The target is a response regulator from Caulobacter.

Target sequence: MARILIVDDDELLRQVYASALDGAGHYTEEAEHGGRAIEKLERVAFDLVLIDLLMPVREGIETIMEVKRRWPSVKVIAVSAGAGRLHPGTLLDLASGLGADETLMKPASRDVLLTSVARQLRE

Starting nanobody, numbered sequentially like the target: EVQLVESGGGLVQAGGSLGLSCSASGLTLSDNYNGWYRQAPGKQREFVARINRRGGTKYADTVKGRFTISRDNAKNTVYLQMNSLKPEDTAVYYCSSVTSGINVYWGQGTLVTVSS

In silico complex, binder last:
């Protein structure tokens, strides 16, 4: 069981991820954007951050960089469906190069999401 | 077959109150995250409120303090109590249910009209 922060500007998608992770026995909190995510990380220790790169892309990238700089032990899973002319694989490669511990293409199945989270929580 | 049915919509004067309900068949609402969304003409559907499995609630800032989401597990029904209604609250209101298997179910909507 872990404390997981879900960062995505889509209320429904956050609820989808929260429902799956809560059903697997994790505590979840949500943030609508990177600024809110940083506020929560300053107040409460998290084990993992699940973050959407399309909040917009610049904000998602900046949030990953700040989380890894300020809380290097916090695991970061970046997710993306792609944006405009940017292929999701390209955005995920960028996120990995910026320090994301794992990357997932949206939409992620329940099994893929839970497996990735379990992997990261083991180290 | 999963079905969510909203009821309780109607015409109400500004400052008034209205209670919506969402009855479910084919799934157990207490196992799910349940929510209310609304869509005004020409606008995108927007979040209003949700209640998680443990009864934890969240509200959009525009309705906080005026609206209350609740769930009656025995009746398999989710409610939205709307107080201090404003013309800006006029919309079709949809209930939702999100399973741990990440399926999302929607009702067909109920119209709320708030007259000035």
């Amino acid at each position: 069981m872990a404390r997981i922060l879900i960062v995505d500007d889509d209320e429904l998608l956050r609820q989808v991820y929260a429902s799956a992770l809560d059903g697997a026995g994790h505590y979840t909190e949500e943030a609508e954007h990177g600024g809110r995510a940083i506020e929560k990380l300053e107040r409460v220790a998290f084990d993992l951050v699940l973050i959407d790169l399309l909040m917009p892309v610049r904000e998602g990238i900046e949030t990953i960089m700040e989380v890894k700089r300020r809380w290097p032990s916090v695991k970061v899973i970046a997710v993306s469906a792609g944006a405009g002319r940017l292929h999701p694989g390209t955005l995920l490669d960028l996120a990995s190069g910026l320090g994301a511990d794992e990357t997932l293409m949206k939409p992620a199945s329940r099994d893929v999401l839970l497996t990735s989270v379990a992997r990261q929580l083991r180290e | 077959e999963v079905q969510l049915v909203e009821s309780g919509g109607g015409l109400v004067q500004a400052g008034g109150s209205l209670g919506l309900s969402c009855s479910a068949s084919g799934l157990t609402l207490s196992d799910n995250y349940n929510g209310w969304y609304r869509q005004a003409p020409g606008k995108q559907r927007e979040f209003v409120a949700r209640i998680n499995r443990r009864g934890g609630t969240k509200y959009a800032d525009t309705v906080k303090g005026r609206f209350t989401i609740s769930r009656d597990n025995a009746k398999n029904t989710v409610y939205l109590q709307m107080n201090s209604l404003k013309p800006e609250d006029t919309a079709v209101y949809y209930c939702s249910s999100v399973t741990s298997g990440i399926n999302v179910y929607w009702g067909q909507g109920t119209l709320v009209t708030v007259s000035s």

Nothing here was measured at the bench: all structures and effects on binding are computed predictions.

## Step 1: Y33R and V98T

As far as binding the target goes, Y33R with V98T is predicted to be detrimental. In the starting design, our first reference, the binder's CDR1 residue Tyr33 lies against Gln15, Ala18, Ser19 and Asp22 of a target helix and hydrogen-bonds to Asp22. Val98, in CDR3, touches the target's Val16, and its backbone hydrogen-bonds to Ser19. The variant cannot be placed reliably, and either substitution could be responsible.

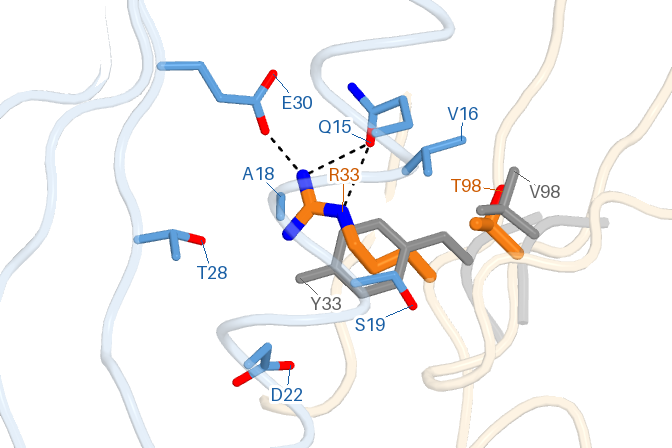
Y33R and V98T, with old side chains in gray, new ones in orange and target residues, including Gln15, Val16, Ser19 and Asp22, in blue. The close-ups each come from a single predicted structure, whose polar contacts are dashed; a bond that most other predictions lack is treated as absent in the text.

## Step 2: Y33T

Versus the reference, Y33T binds worse in the prediction. No dependable binding mode emerges. Threonine keeps a hydroxyl but is much shorter than tyrosine, so it probably cannot both cover the target helix and reach Asp22.

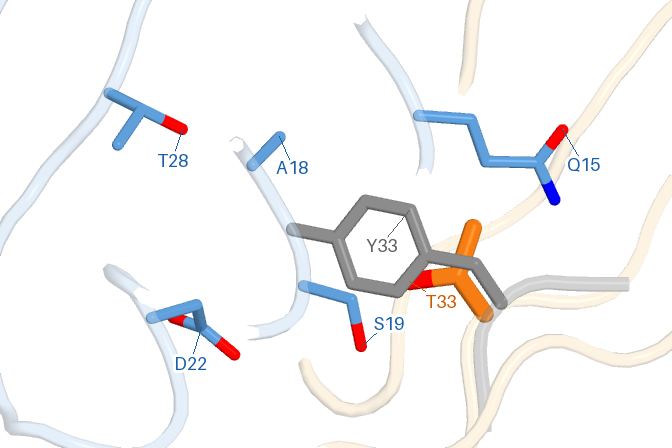
Y33T beside the target's Gln15, Ala18, Ser19 and Asp22.

## Step 3: T99S and V104M

Together, T99S and V104M are expected to weaken binding. In the reference CDR3, Thr99 hydrogen-bonds through its backbone to the target's Ser19, and Val104 rests against the target's Leu12. One substitution removes a methyl group and the other lengthens a hydrophobic side chain. The variant's position is uncertain, and their effects cannot be separated.

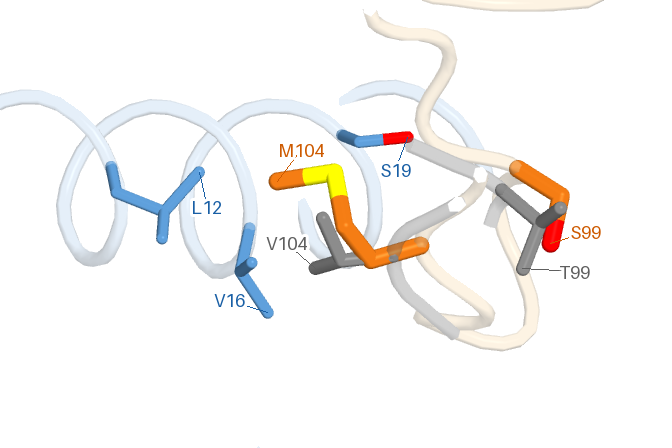
T99S and V104M with the target's Leu12, Val16 and Ser19.

## Step 4: S100T

Under the S100T variant, interaction with the target is predicted to be favoured. This CDR3 residue keeps its backbone hydrogen bonds to the target's Ser19 and Arg110, and now also fits against Ser19 and Gly23. Glycine leaves room on a helix surface, which threonine's extra methyl may fill. Although the binder's Arg53 loses a hydrogen bond to the Ser19 backbone, this design becomes the reference.

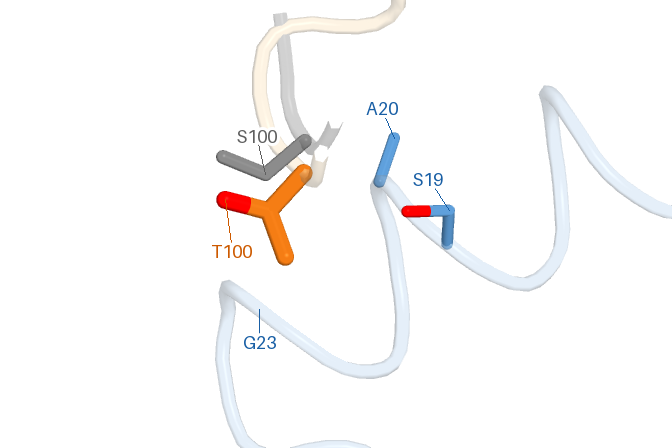
S100T near the target's Ser19, Ala20 and Gly23.

## Step 5: R54F

For target binding, R54F is computed to be beneficial. In CDR2, Arg54's salt bridge with the target's Asp22 gives way to a ring lying against that residue. The neighbouring Arg53 already pairs with Asp22, so a second positive charge may be dispensable.

Arg53 also gains hydrogen bonds to the target's Ser19, including its backbone, while fitting less closely against Asp22. Thr100 loses its snug contact with Ser19 and Gly23. The reference now carries S100T and R54F.

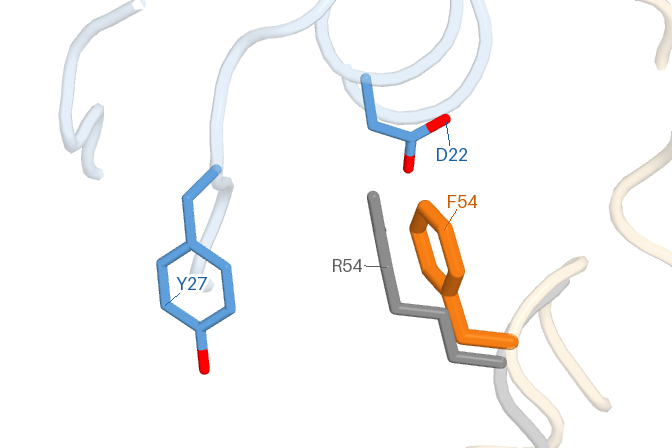
R54F with the target's Asp22 and Tyr27.

## Step 6: Y33H

Compared with the reference, Y33H is predicted to bind far worse. The model finds no convincing placement. Histidine is aromatic and can hydrogen-bond, but its smaller ring probably cannot reproduce tyrosine's coverage of the target from Gln15 to Asp22.

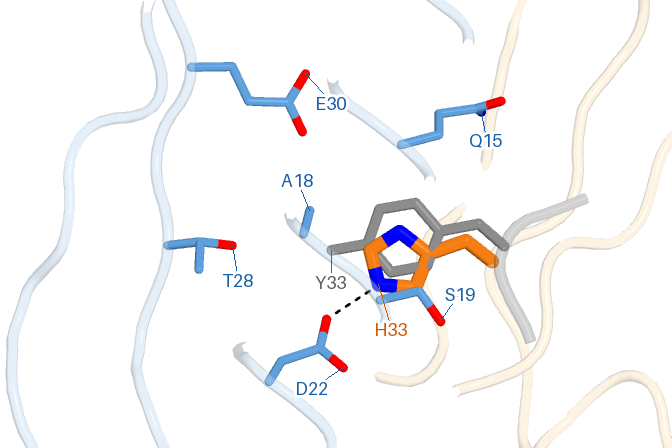
Y33H facing the target's Gln15, Ala18, Ser19 and Asp22.

## Step 7: R50Y and V98I

R50Y combined with V98I is expected to weaken binding. The binder's Arg50, in CDR2, touches the target's Gln15 and forms a salt bridge with Glu30 on a strand. Tyr50 touches both and hydrogen-bonds to Glu30, but offers no charge.

Ile98 reaches Gln15 as well as Val16, yet loses the backbone bond to Ser19, and the binder's Val104 leaves Leu12. The missing salt bridge is a plausible cause, though this pair alone cannot establish it.

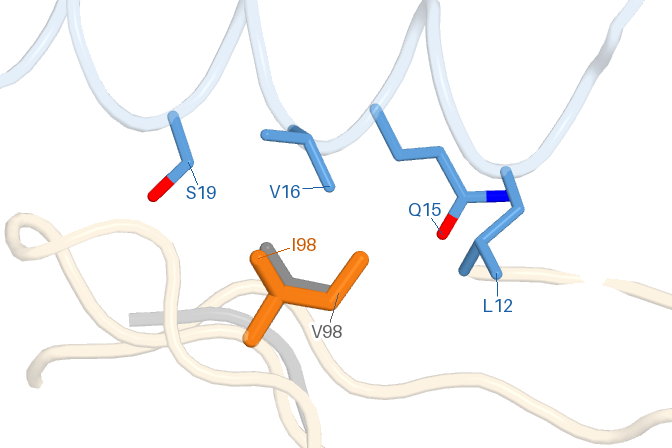
V98I among the target's Leu12, Gln15, Val16 and Ser19.

## Step 8: K58W

With K58W, the modelled interaction is strongly disfavoured. The binder's Lys58, in CDR2, touches the target's Glu11 and forms a salt bridge with Glu32 in a loop, despite the like charge of Arg14 nearby. The variant has no trustworthy bound arrangement. A bulky, neutral ring seems ill suited to this charged patch.

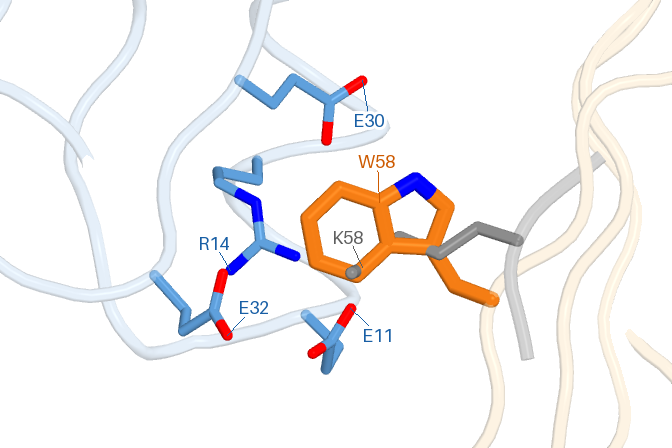
K58W near the target's Glu11, Arg14, Glu30 and Glu32.

## Step 9: V98I

As far as predicted binding goes, V98I alone is about neutral. Ile98 spreads across the target's Leu12, Gln15 and Val16, and the binder's Ile102 gains contact with Ala20. In exchange, the backbone bond from position 98 to Ser19 disappears, the framework's Tyr37 loses its hydrogen bond to Gln15, and Val104 leaves Leu12.

Gains and losses appear to cancel, and the reference stays. This points to R50Y as the likelier liability in step 7.

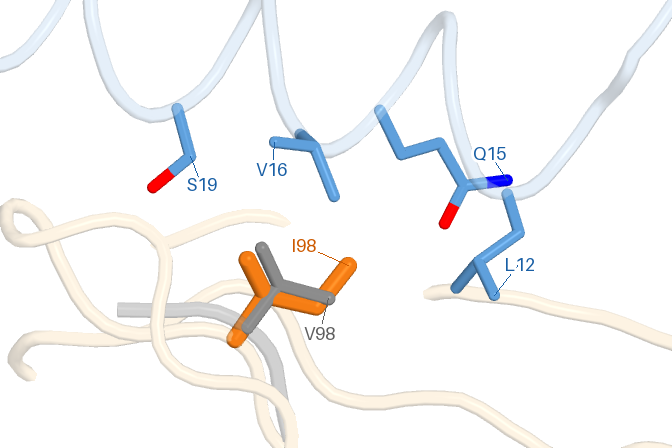
V98I with the target's Leu12, Gln15, Val16 and Ser19.

## Step 10: R50L

Versus the reference, R50L binds far worse in the model, with no well-defined complex. Leucine can neither pair with the charge of the target's Glu30 nor hydrogen-bond to it. Together with the tyrosine variant, this suggests that position 50 needs a long, positively charged side chain.

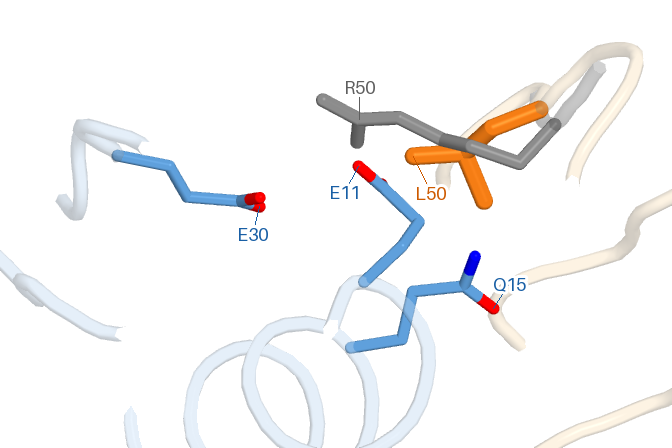
R50L near the target's Glu11, Gln15 and Glu30.

## Step 11: T100S

T100S is expected to leave binding essentially as is. Serine keeps the backbone bonds to the target's Ser19 and Arg110, and the binder's Lys58 gains a salt bridge with Glu11. This undoes step 4 at no clear cost, perhaps because threonine's extra contacts had already gone with R54F. The reference keeps Thr100.

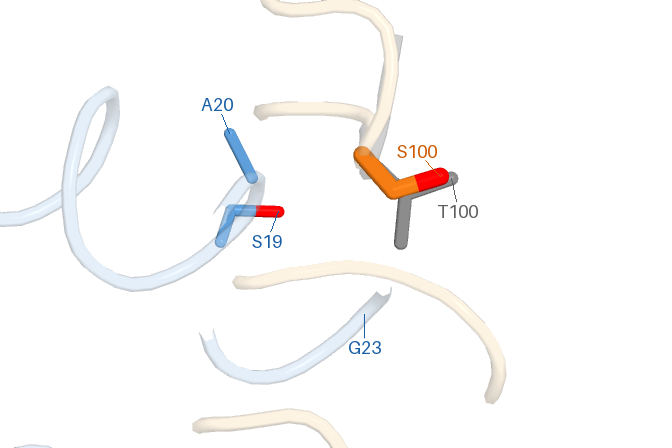
T100S beside the target's Ser19, Ala20 and Gly23.

## Step 12: V98I and T100S

Under V98I with T100S, the predicted interaction is largely unaffected. Ile98 again covers the target's Leu12, Gln15 and Val16, this time keeping its backbone bond to Ser19, while Ser100 preserves the bonds to Ser19 and Arg110. The binder again loses Tyr37's bond to Gln15 and Val104's contact with Leu12. This looks like another even trade, and neither substitution is kept.

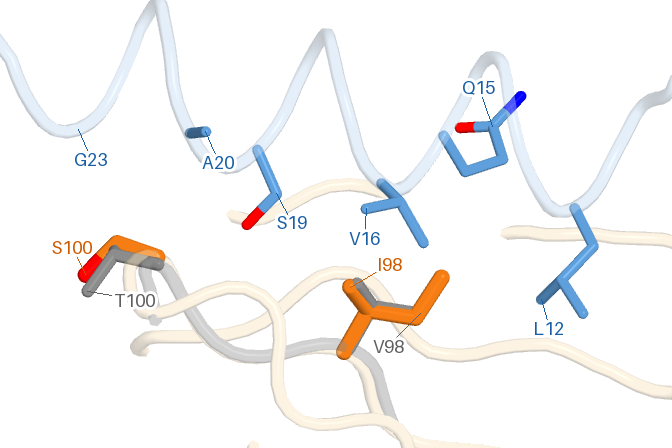
V98I and T100S along the target's Leu12, Val16, Ser19 and Gly23.

## Step 13: R53L

For binding the target, R53L is predicted to be severely detrimental. The binder's Arg53 hydrogen-bonds to the target's Ser19 and forms a salt bridge with Asp22. Leucine's side chain can do neither, and the variant cannot be positioned with any certainty. With Phe54 alongside, the substitution probably leaves Asp22 without a positive partner.

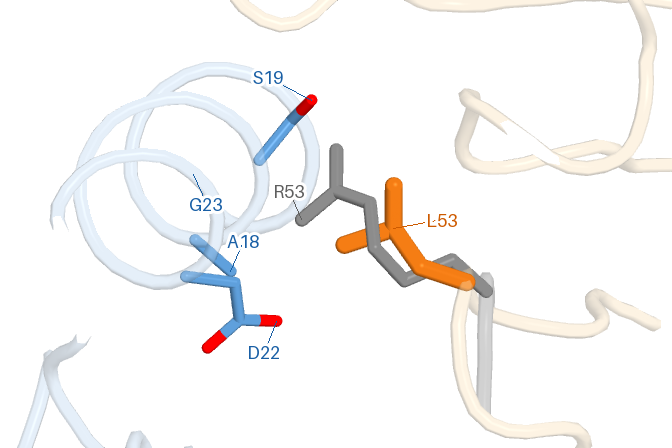
R53L near the target's Ala18, Ser19, Asp22 and Gly23.

## Step 14: Y33M

Against the reference, Y33M is computed to bind far worse. Its placement on the target is unresolved. Methionine is long and hydrophobic, but lacks the flat ring and hydroxyl that seem to fit tyrosine to the target helix and Asp22.

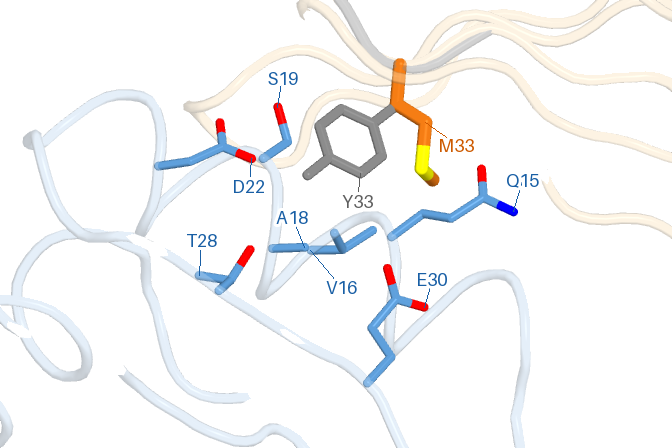
Y33M, laid onto the earlier design's pose, near the target's Gln15, Ala18, Ser19 and Asp22.

## Step 15: V98I and I102M

V98I with I102M is expected to improve binding greatly. In CDR3, Ile102 touches the target's Val16, Ser109 and Arg110. Met102 gives up Ser109 but adds Tyr17 and Ala20, suggesting that its unbranched, flexible chain reaches further into this largely hydrophobic patch.

Ile98 covers Leu12, Gln15 and Val16 and keeps its backbone bond to Ser19. The binder's Thr100 regains Gly23, while Tyr37's bond to Gln15 and Val104's close contact with Leu12 are lost. Since V98I alone was neutral, I102M probably drives the gain, though it may depend on Ile98. Both enter the reference.

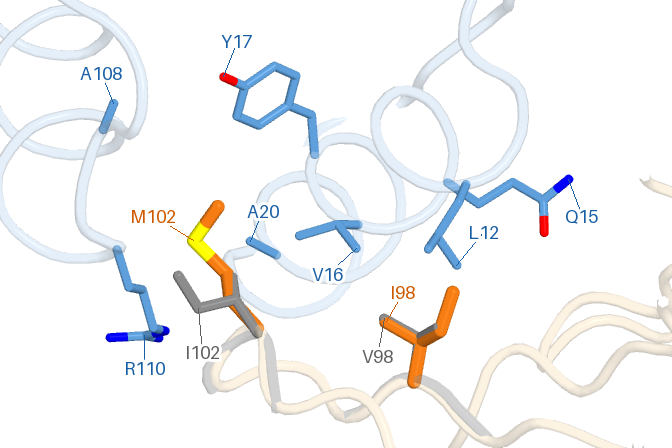
V98I and I102M with the target's Leu12, Val16, Tyr17, Ala20 and Arg110.

## Step 16: V104F

Under the V104F variant, interaction is predicted to be strongly disfavoured. The binder's Val104 now only grazes the target's Leu12 and Val16, and Phe104 makes no lasting contact, although Met102 picks up Ser109 and Leu113. These contacts do not explain so large a drop; the ring might disturb the shape of CDR3.

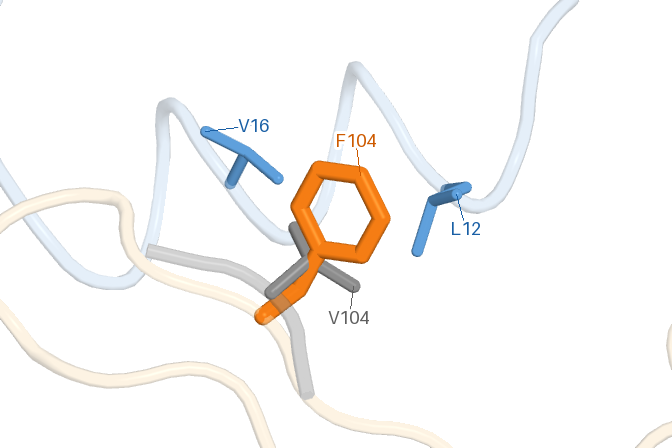
V104F near the target's Leu12 and Val16.

## Step 17: R53N

As far as modelled binding goes, R53N is detrimental. In this reference, Arg53 forms a salt bridge with the target's Asp22 and hydrogen-bonds to its backbone. Asn53 hardly reaches Asp22, and a new contact between the binder's Met102 and the target's Ser109 does not compensate. Polarity alone seems insufficient: as with leucine, length and charge are missing.

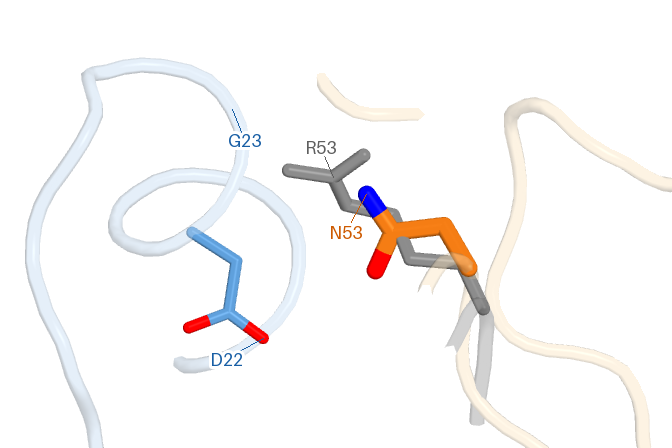
R53N beside the target's Asp22 and Gly23.

## Step 18: Y33F

Versus the reference, Y33F is predicted to bind worse. The ring still lies against the target's Ala18, Ser19 and Asp22, but loses Gln15 and the hydrogen bond to Asp22. The binder's Phe54 also leaves Asp22, and Lys58 loses its salt bridge with Glu32.

New contacts form, including a hydrogen bond from Arg50 to the target's Gln15, without making up the difference. Since only the hydroxyl is removed, it appears to matter alongside the ring.

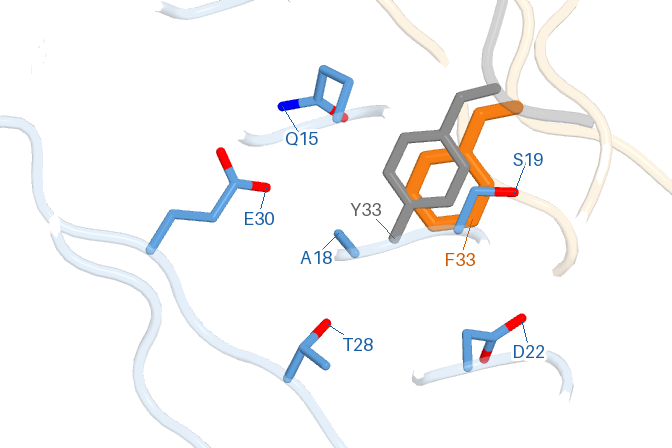
Y33F with the target's Gln15, Ala18, Ser19 and Asp22.

## The final design

The best design is the reference from step 15, carrying R54F, V98I, S100T and I102M. It is predicted to bind far better than the starting nanobody, though confidence in its interface is only moderate.

Final sequence: EVQLVESGGGLVQAGGSLGLSCSASGLTLSDNYNGWYRQAPGKQREFVARINRFGGTKYADTVKGRFTISRDNAKNTVYLQMNSLKPEDTAVYYCSSITTGMNVYWGQGTLVTVSS

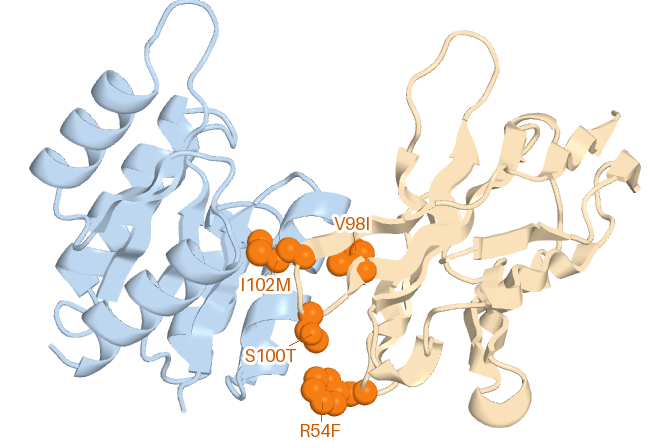
The final complex, with the target in pale blue, the binder in pale orange and side chains that differ from the start as orange spheres.

## What this target wants

The predictions favour a binder that covers the target helix from Glu11 to Gly23 and pairs with the acidic residues around it. Binder Tyr33 appears to need both its ring and its hydroxyl. Long, positive side chains suit positions 50, 53 and 58, facing the target's Glu30, Asp22 and Glu32 respectively. With Arg53 in place, position 54 does better as phenylalanine.

In CDR3, the predictions favour Met102 against the target's Val16, Tyr17, Ala20 and Arg110, accompanied by Ile98 over Leu12, Gln15 and Val16. The backbone of binder residues 98 to 100 hydrogen-bonds to Ser19 and Arg110, with serine or threonine acceptable at 100. Framework residues Tyr37 and Trp106 meet the target's Leu12, and Phe47 meets Glu11.

The computed results argue against replacing Tyr33, removing the charge at 50, 53 or 58, or putting a bulky side chain at 104.